A phenylalanine on a strand of the bacterial malate–CoA ligase subunit beta lies at the heart of this binding site, in a hydrophobic patch bordered by charged side chains. The binder is a helical miniprotein of 72 residues. All structures and binding outcomes described here are computed predictions rather than measurements.

Target sequence: MNFEEHAAKPLLANHGIAVPASRLAKTPDEAAAAASEIGPCVVKAQVPTGKRGKAGGIKLAANADEARTHASNIIGMTIGGWPVEKVMIEAQTPIARELYAAIVNDSASKGPMLLFSPMGGMDVEEAAEADPNAMRHVVIPIAEGLSEAAARQAVSGLDLNAVEDDLVSTLLKLYEAYRALDAELLEINPLVITKDNRVIALDCKLTVDDSAAPRQQEIIGLAAPEKYTTLEAAAAAEGLKYIELGGSVGVLANGAGLTMTTMDAIAHYGGSPANFLEIGGEAYTKAKTALSILLENKNMKSLLVNFCGAFARTDVMAEGVVSAWLELKPDVPIFFTIHGTGEDEAVALVKDRLGIEPFDLMDDAVKAAVAAAAN

Starting binder: MTITEALKLFLNGEIDPSEYVDLMWEIPLFAKMTSEQRRKLFLIYLDYMDGKISAEDAEEIVERFEFIMENQ

Modelled complex:
């Protein structure tokens, strides 16, 4: 789960990490009202993606009229494929230094890692190119957590002595927030030192582990809308057209028309389709890949396979499904209806290898799949 | 081509469901949607096919949805 800046910063503040005063604005008039209360401010596009400044989504405003104008120009932009529907109006901070701090899941140590750099305010890839040795990496032992000594070492030798204690405190709180929120990534870029030696988070990128949703119920509603589900992204990478519909009856059919007809029949008999899926023209390879994706859908309680076609050989498609079934050994009940070219061969294959009797009538297969999903 | 124009072609019988899906995947606005927005579009189609909404209602709903997405 990804969080937009305006949702993530209050979570940092709840863990004692300082953030500027801000207000969310959905209209230019709301932005002007916020700027009148806050004073000189920054108008910041709220989207779940980075590089907002390079796209023109971050503008300084001296007053309410400038904030209105900037909000008018920014709301309705597209940044990183996301429409900008709202802006955050944030008090300007008198920046002396820009730093980088993050807690990440480190795959090599299979645990948390602190990342710290004196090269904040720029993209991480750009900073690594400018000085590859600037980024400090601290492996955090799971049992002990981030120690004060390790945090102090991370900020040492960078001419930060005036704020060292406040930086160390902030890094310890950042790790506490990472653990409490079940984060996979908690990043502050920039973490700033103000001209009066305050430590303030000017941005926050938060990604929460999706598997932690049951214990993070208070914050789930604050997450950014997903562009793609994990399975939708995986399907697209394989050239499959896949939509998660949220129902419990899985659909595997050859072609968009048959898929749509099957979804309609499921709804007619009182079920709810779990997905739309179209496999295109490569029936054997695509059928196995499609089945693998469908079986990862946790909402799916039954699977209906509906193969029909004059041009596509149903026996080739059935072979793909049978091969995948024998390899994946799924627990969900599966139902078949098969008609067209190679039908007799496909029916025989399903019977002989899976011990499953295909339905002659599509409506009977649909009723069975709907009934099985209700259990 | 717009999502509304693709839907009109389908509702008028000028294209089949397979052609409608292919057009939708080629439309830049569809690729920019969230997973929830794409789901809503497919559920509108399902409601039409199940007789819960008329062709005119489906067209109006999709047209308003597309206008909001284009004009923020």
């Amino acid at each position: 789960m990804n969080f937009e800046e305006h949702a993530a910063k209050p979570l940092l503040a709840n863990h004692g990490i300082a953030v500027p005063a801000s207000r969310l604005a959905k209209t230019p008039d709301e932005a002007a009202a916020a700027a009148s209360e806050i004073g000189p401010c920054v108008v910041k596009a709220q989207v779940p993606t980075g590089k907002r400044g390079k796209a023109g989504g971050i503008k300084l405003a001296a007053n309410a009229d400038e904030a209105r104008t900037h909000a008018s120009n920014i709301i309705g932009m597209t940044i990183g494929g996301w429409p900008v529907e709202k802006v955050m109006i944030e008090a300007q901070t008198p920046i002396a230094r820009e730093l980088y701090a993050a807690i990440v899941n480190d795959s090599a140590s299979k645990g948390p890692m602190l990342l710290f750099s004196p090269m904040g305010g720029m993209d991480v890839e750009e900073a690594a190119e400018a000085d590859p040795n600037a980024m400090r990496h601290v492996v955090i032992p799971i049992a002990e957590g981030l120690s004060e000594a390790a945090a102090r070492q991370a900020v040492s030798g960078l001419d930060l002595n005036a704020v060292e204690d406040d930086l160390v405190s902030t890094l310890l709180k950042l790790y506490e927030a990472y653990r409490a929120l079940d984060a996979e990534l908690l990043e502050i870029n920039p973490l700033v030192i103000t001209k009066d030696n305050r430590v303030i988070a000017l941005d926050c990128k938060l990604t929460v582990d999706d598997s932690a949703a049951p214990r993070q119920q208070e914050i789930i509603g604050l997450a950014a809308p997903e562009k793609y589900t994990t399975l939708e992204a995986a399907a697209a990478a394989e050239g499959l057209k896949y939509i998660e519909l949220g129902g419990s009856v899985g659909v595997l059919a050859n072609g968009a028309g048959l898929t749509m007809t099957t979804m309609d029949a499921i709804a007619h008999y009182g079920g709810s389709p779990a997905n739309f899926l179209e496999i295109g023209g490569e029936a054997y390879t695509k059928a196995k890949t499609a089945l693998s994706i469908l079986l990862e859908n946790k909402n799916m309680k039954s699977l209906l396979v509906n193969f029909c076609g004059a041009f596509a050989r149903t026996d080739v498609m059935a072979e793909g499904v049978v091969s995948a079934w024998l390899e994946l050994k799924p627990d969900v009940p599966i139902f078949f209806t098969i008609h067209g070219t190679g039908e007799d061969e496909a029916v025989a294959l399903v019977k002989d290898r899976l011990g499953i009797e295909p339905f002659d009538l599509m409506d009977d297969a649909v009723k069975a799949a709907v009934a099985a999903a209700a259990n | 081509m717009t999502i509304t124009e693709a839907l009109k072609l389908f509702l008028n019988g000028e294209i089949d469901p397979s052609e409608y899906v292919d057009l939708m995947w080629e439309i830049p606005l569809f690729a920019k949607m969230t997973s929830e927005q794409r789901r809503k579009l497919f559920l509108i189609y399902l409601d039409y096919m199940d007789g819960k909404i008329s062709a005119e209602d489906a067209e109006e709903i999709v047209e308003r949805f597309e206008f909001i997405m284009e004009n923020q």

The phenylalanine is the target's F276, and the binder's V21, W25 and F42 gather around it. Helix 4 of the binder runs across the site, from the target's E226–Y228 loop to the helix bearing M260 and D264. Each mutant is made from the baseline, the best design so far, and compared with it.

## Mutant 1: P17Y and S35K

With P17Y and S35K, the design is predicted to bind far worse. In the baseline, the binder's P17 rests against the target's G257, while S35 hydrogen bonds to the backbone of the target's E226 and K227. The mutant cannot be placed reliably, so its contacts are unknown. Both mutations put large side chains where the chains approach closely, and either may cause crowding. Neither is kept.

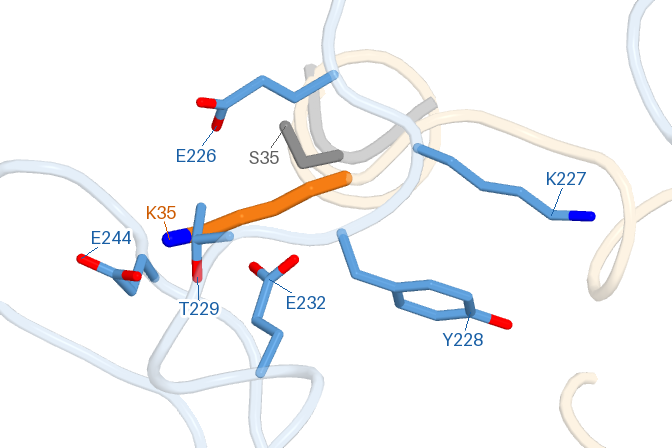
S35K laid onto the baseline pose near target E226, K227 and Y228, with the old side chain gray, the new one orange and target residues blue. Each close-up shows one of several predicted models, with close polar atoms joined by dashes; a bond that most other predictions lack is treated as absent in the text.

## Mutant 2: R38K and Y45F

R38K and Y45F greatly reduce predicted binding. The binder's R38 hydrogen bonds to the target's Y228 and K227 backbone and lies against I243, whereas K38 only grazes Y228. Position 45 keeps its contact with the target's M260. Lysine preserves the charge but lacks arginine's flat guanidinium group, which can bridge several partners. This may explain the loss, although the missing tyrosine hydroxyl could also matter. The baseline stands.

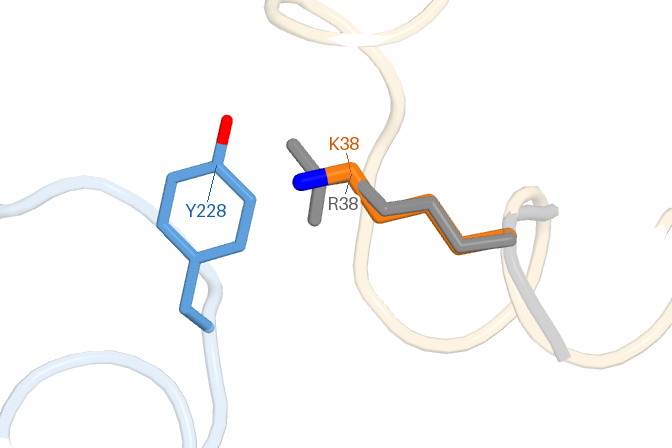
R38K beside target Y228, with the old binder laid onto the new pose.

## Mutant 3: A31T and D50R

The mutant carrying A31T and D50R is expected to be a weaker binder. T31 retains the backbone hydrogen bond to the target's Y228. R50 removes a negative charge near the target's D264, but gives up a backbone hydrogen bond to that residue and leans on A267 instead. The binder's R38 and F42 also lose their packing against the target's I243 and M260, respectively. These losses may outweigh any relief of charge repulsion, and the pair is dropped.

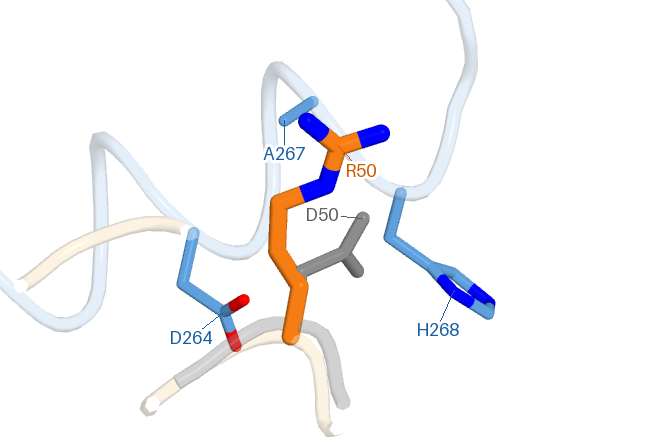
D50R near target D264, A267 and H268.

## Mutant 4: S18E and A31E

When S18E and A31E are introduced, the modelled interface improves. S18 only skims the target's A256 and G257, while the longer E18 settles against A256, plausibly through its methylene groups. E31 loses the backbone hydrogen bond to the target's Y228 and sits loosely by K227, whose positive charge may suit it. The two effects cannot be separated, and both mutations enter the baseline.

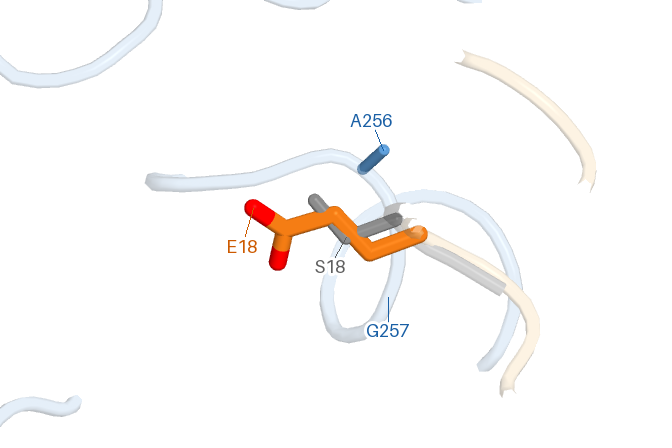
S18E beside target A256 and G257.

## Mutant 5: L43Y and I61Q

Together, L43Y and I61Q are predicted to destabilize the complex. Y43 turns a glancing contact with the target's L245 into packing and a hydrogen bond to its backbone, but the binder's S35 loses its side-chain bond to the target's E226 backbone. Position 61, in helix 5, has no lasting target contact in either form, so a polar residue there may act by disturbing the binder's own packing. Both mutations are discarded.

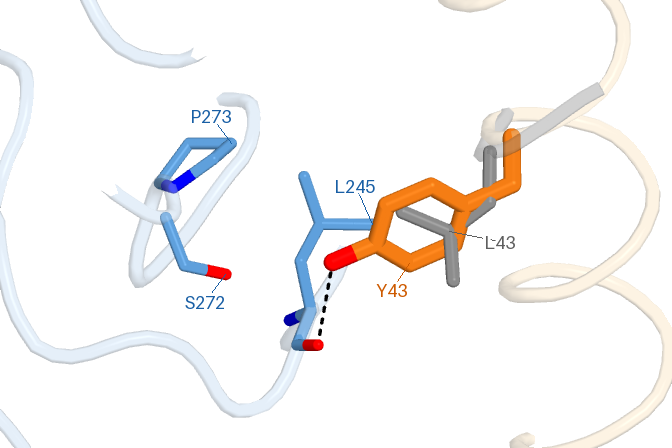
L43Y near target L245, S272 and P273.

## Mutant 6: W25F and M33A

With W25F and M33A, predicted binding is improved. F25 covers the same target residues as tryptophan, K241, I243 and F276, and position 33 still only brushes the target's K227. Elsewhere, the binder's Y45 gains packing and a hydrogen bond with the target's D264, and E18 reaches the target's G257. Some contacts disappear, including the salt bridge from the binder's D22 to the target's K241. The smaller ring may let the helices seat differently, although M33A could contribute. Both are carried forward.

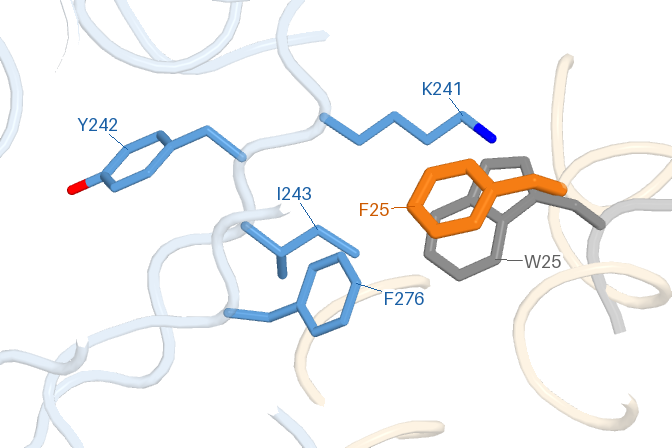
W25F among target K241, Y242, I243 and F276.

## Mutant 7: F25E and L46Y

F25E and L46Y yield a design that is expected to be a much weaker binder. No dependable bound arrangement emerges. In the baseline, F25 covers the target's I243 and F276, and L46 fits against the target's M263 and P273. Glutamate would bring a charge onto a nonpolar surface, at a cost in lost hydration, and tyrosine may be too large for the leucine's space. Neither is retained.

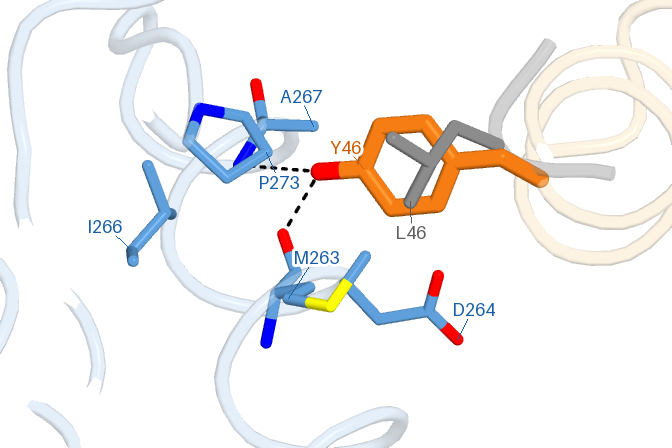
L46Y near target M263, D264, A267 and P273.

## Mutant 8: M24L and K40Q

After M24L and K40Q, predicted binding is essentially unchanged. Neither position engages the target consistently, before or after, which probably explains the tolerance. The binder's S35 regains its side-chain bond to the target's E226 backbone without evident benefit. The baseline stays as it is.

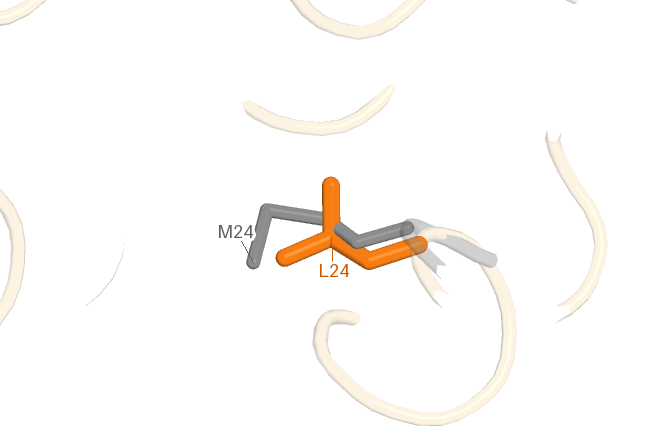
M24L, with no target residue close enough to be drawn.

## Mutant 9: F30P and S35A

With F30P and S35A, the modelled interface deteriorates sharply. A35 preserves the backbone bonds to the target's E226 and K227 and the packing against Y228. Position 30 trades a faint contact with the target's I243 for one with K227. The binder's D22 recovers its salt bridge, but Y45 parts from the target's D264 and E18 from G257. Proline lacks the amide hydrogen that helices use for bonding, so it may distort helix 3 and shift the binder. The pair is rejected.

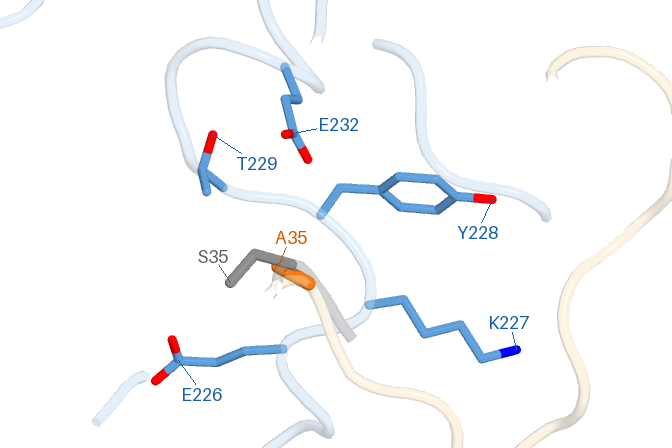
S35A beside target E226, K227 and Y228, with the old binder laid onto the new pose.

## Mutant 10: F30L and D50E

The combination of F30L and D50E is predicted to bind far worse. L30 loses a marginal contact with the target's I243, and E50 lies against the target's A267 just as aspartate does. These contacts do not explain so large a decline. Since both replacements of F30 accompany large losses, its ring may support the binder's fold, though neither is tested alone. The baseline is retained.

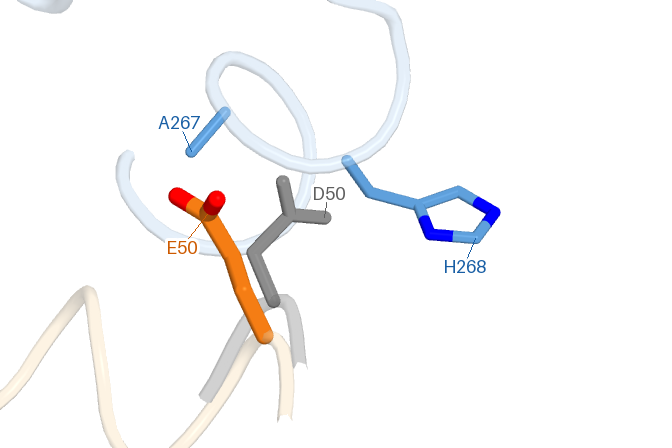
D50E beside target A267 and H268.

## Mutant 11: A33W and Q72N

A33W and Q72N are predicted to destabilize the complex severely. Like alanine, W33 scarcely meets the target's K227, while N72 loses only a slight contact with the target's E85. The interface offers no clear explanation, although a bulky tryptophan might disturb the binder's loop leading into helix 4. Neither mutation is adopted.

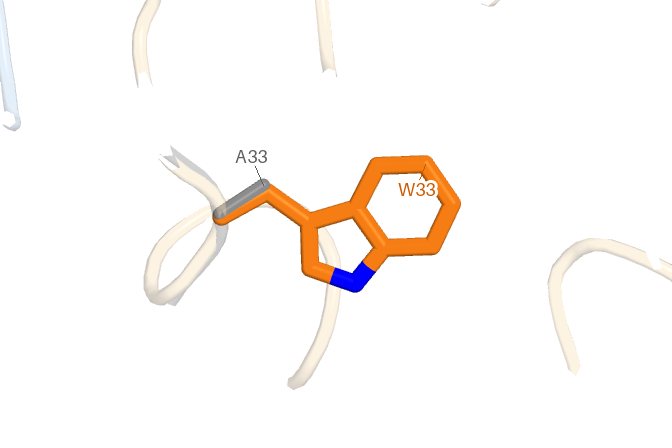
A33W, with no target residue near enough to show.

## Mutant 12: T34N and D50S

T34N with D50S reduces predicted binding. N34 packs against the target's P225, which threonine only skirts, and the binder's E31 and K32 gain backbone hydrogen bonds to the target's K227. S50 remains against the target's A267. The contacts leave the decline unexplained and show that added hydrogen bonds need not mean a better design. Both mutations are set aside.

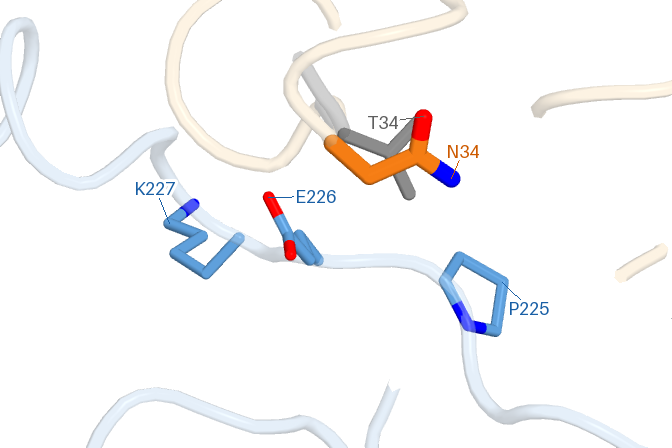
T34N beside target P225, E226 and K227.

## Mutant 13: F25R and E31R

With F25R and E31R, the design is expected to be a far weaker binder, and its position on the target becomes uncertain. R25 replaces the ring covering the target's I243 and F276 with a positive charge near K241. R31 reverses a charge beside the target's K227. Lost hydrophobic packing and repulsion from these lysines are both plausible causes. The baseline is kept.

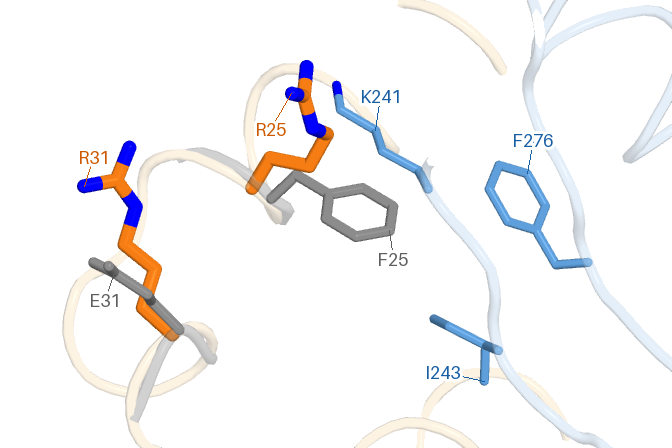
F25R and E31R laid onto the baseline pose, with target K241, I243 and F276.

## What the target wants

The best design is mutant 6, which carries S18E, W25F, A31E and M33A. It is predicted to bind far better than the starting binder, with a confidently modelled interface.

Final binder: MTITEALKLFLNGEIDPEEYVDLMFEIPLFEKATSEQRRKLFLIYLDYMDGKISAEDAEEIVERFEFIMENQ

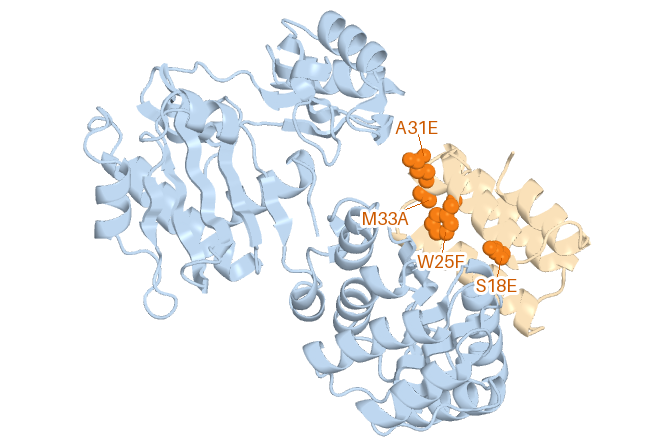
The final complex, with the target pale blue, the binder pale orange and side chains that differ from the start as orange spheres.

The predictions favor a hydrophobic center, with the binder's V21, F25 and F42 covering the target's I243, M260 and F276, and a leucine at 46 against the target's M263 and P273. Polar contacts hold both ends of helix 4. At one end, the small S35 pairs its backbone with the target's E226 and K227, and arginine at 38 spans K227 and Y228. At the other, tyrosine at 45 hydrogen bonds to the target's D264. Around the rim, glutamates at binder positions 18 and 31 are favored as a pair, as is alanine at 33 together with F25.

The predictions argue against a charge at binder position 25, lysine at 38, bulkier side chains at 17, 33, 35 or 46, and replacement of F30 or D50. Because every mutation is tested with a partner, these cautions are inferences. The best supported is to keep an uncharged aromatic ring at position 25, over the target's I243 and F276.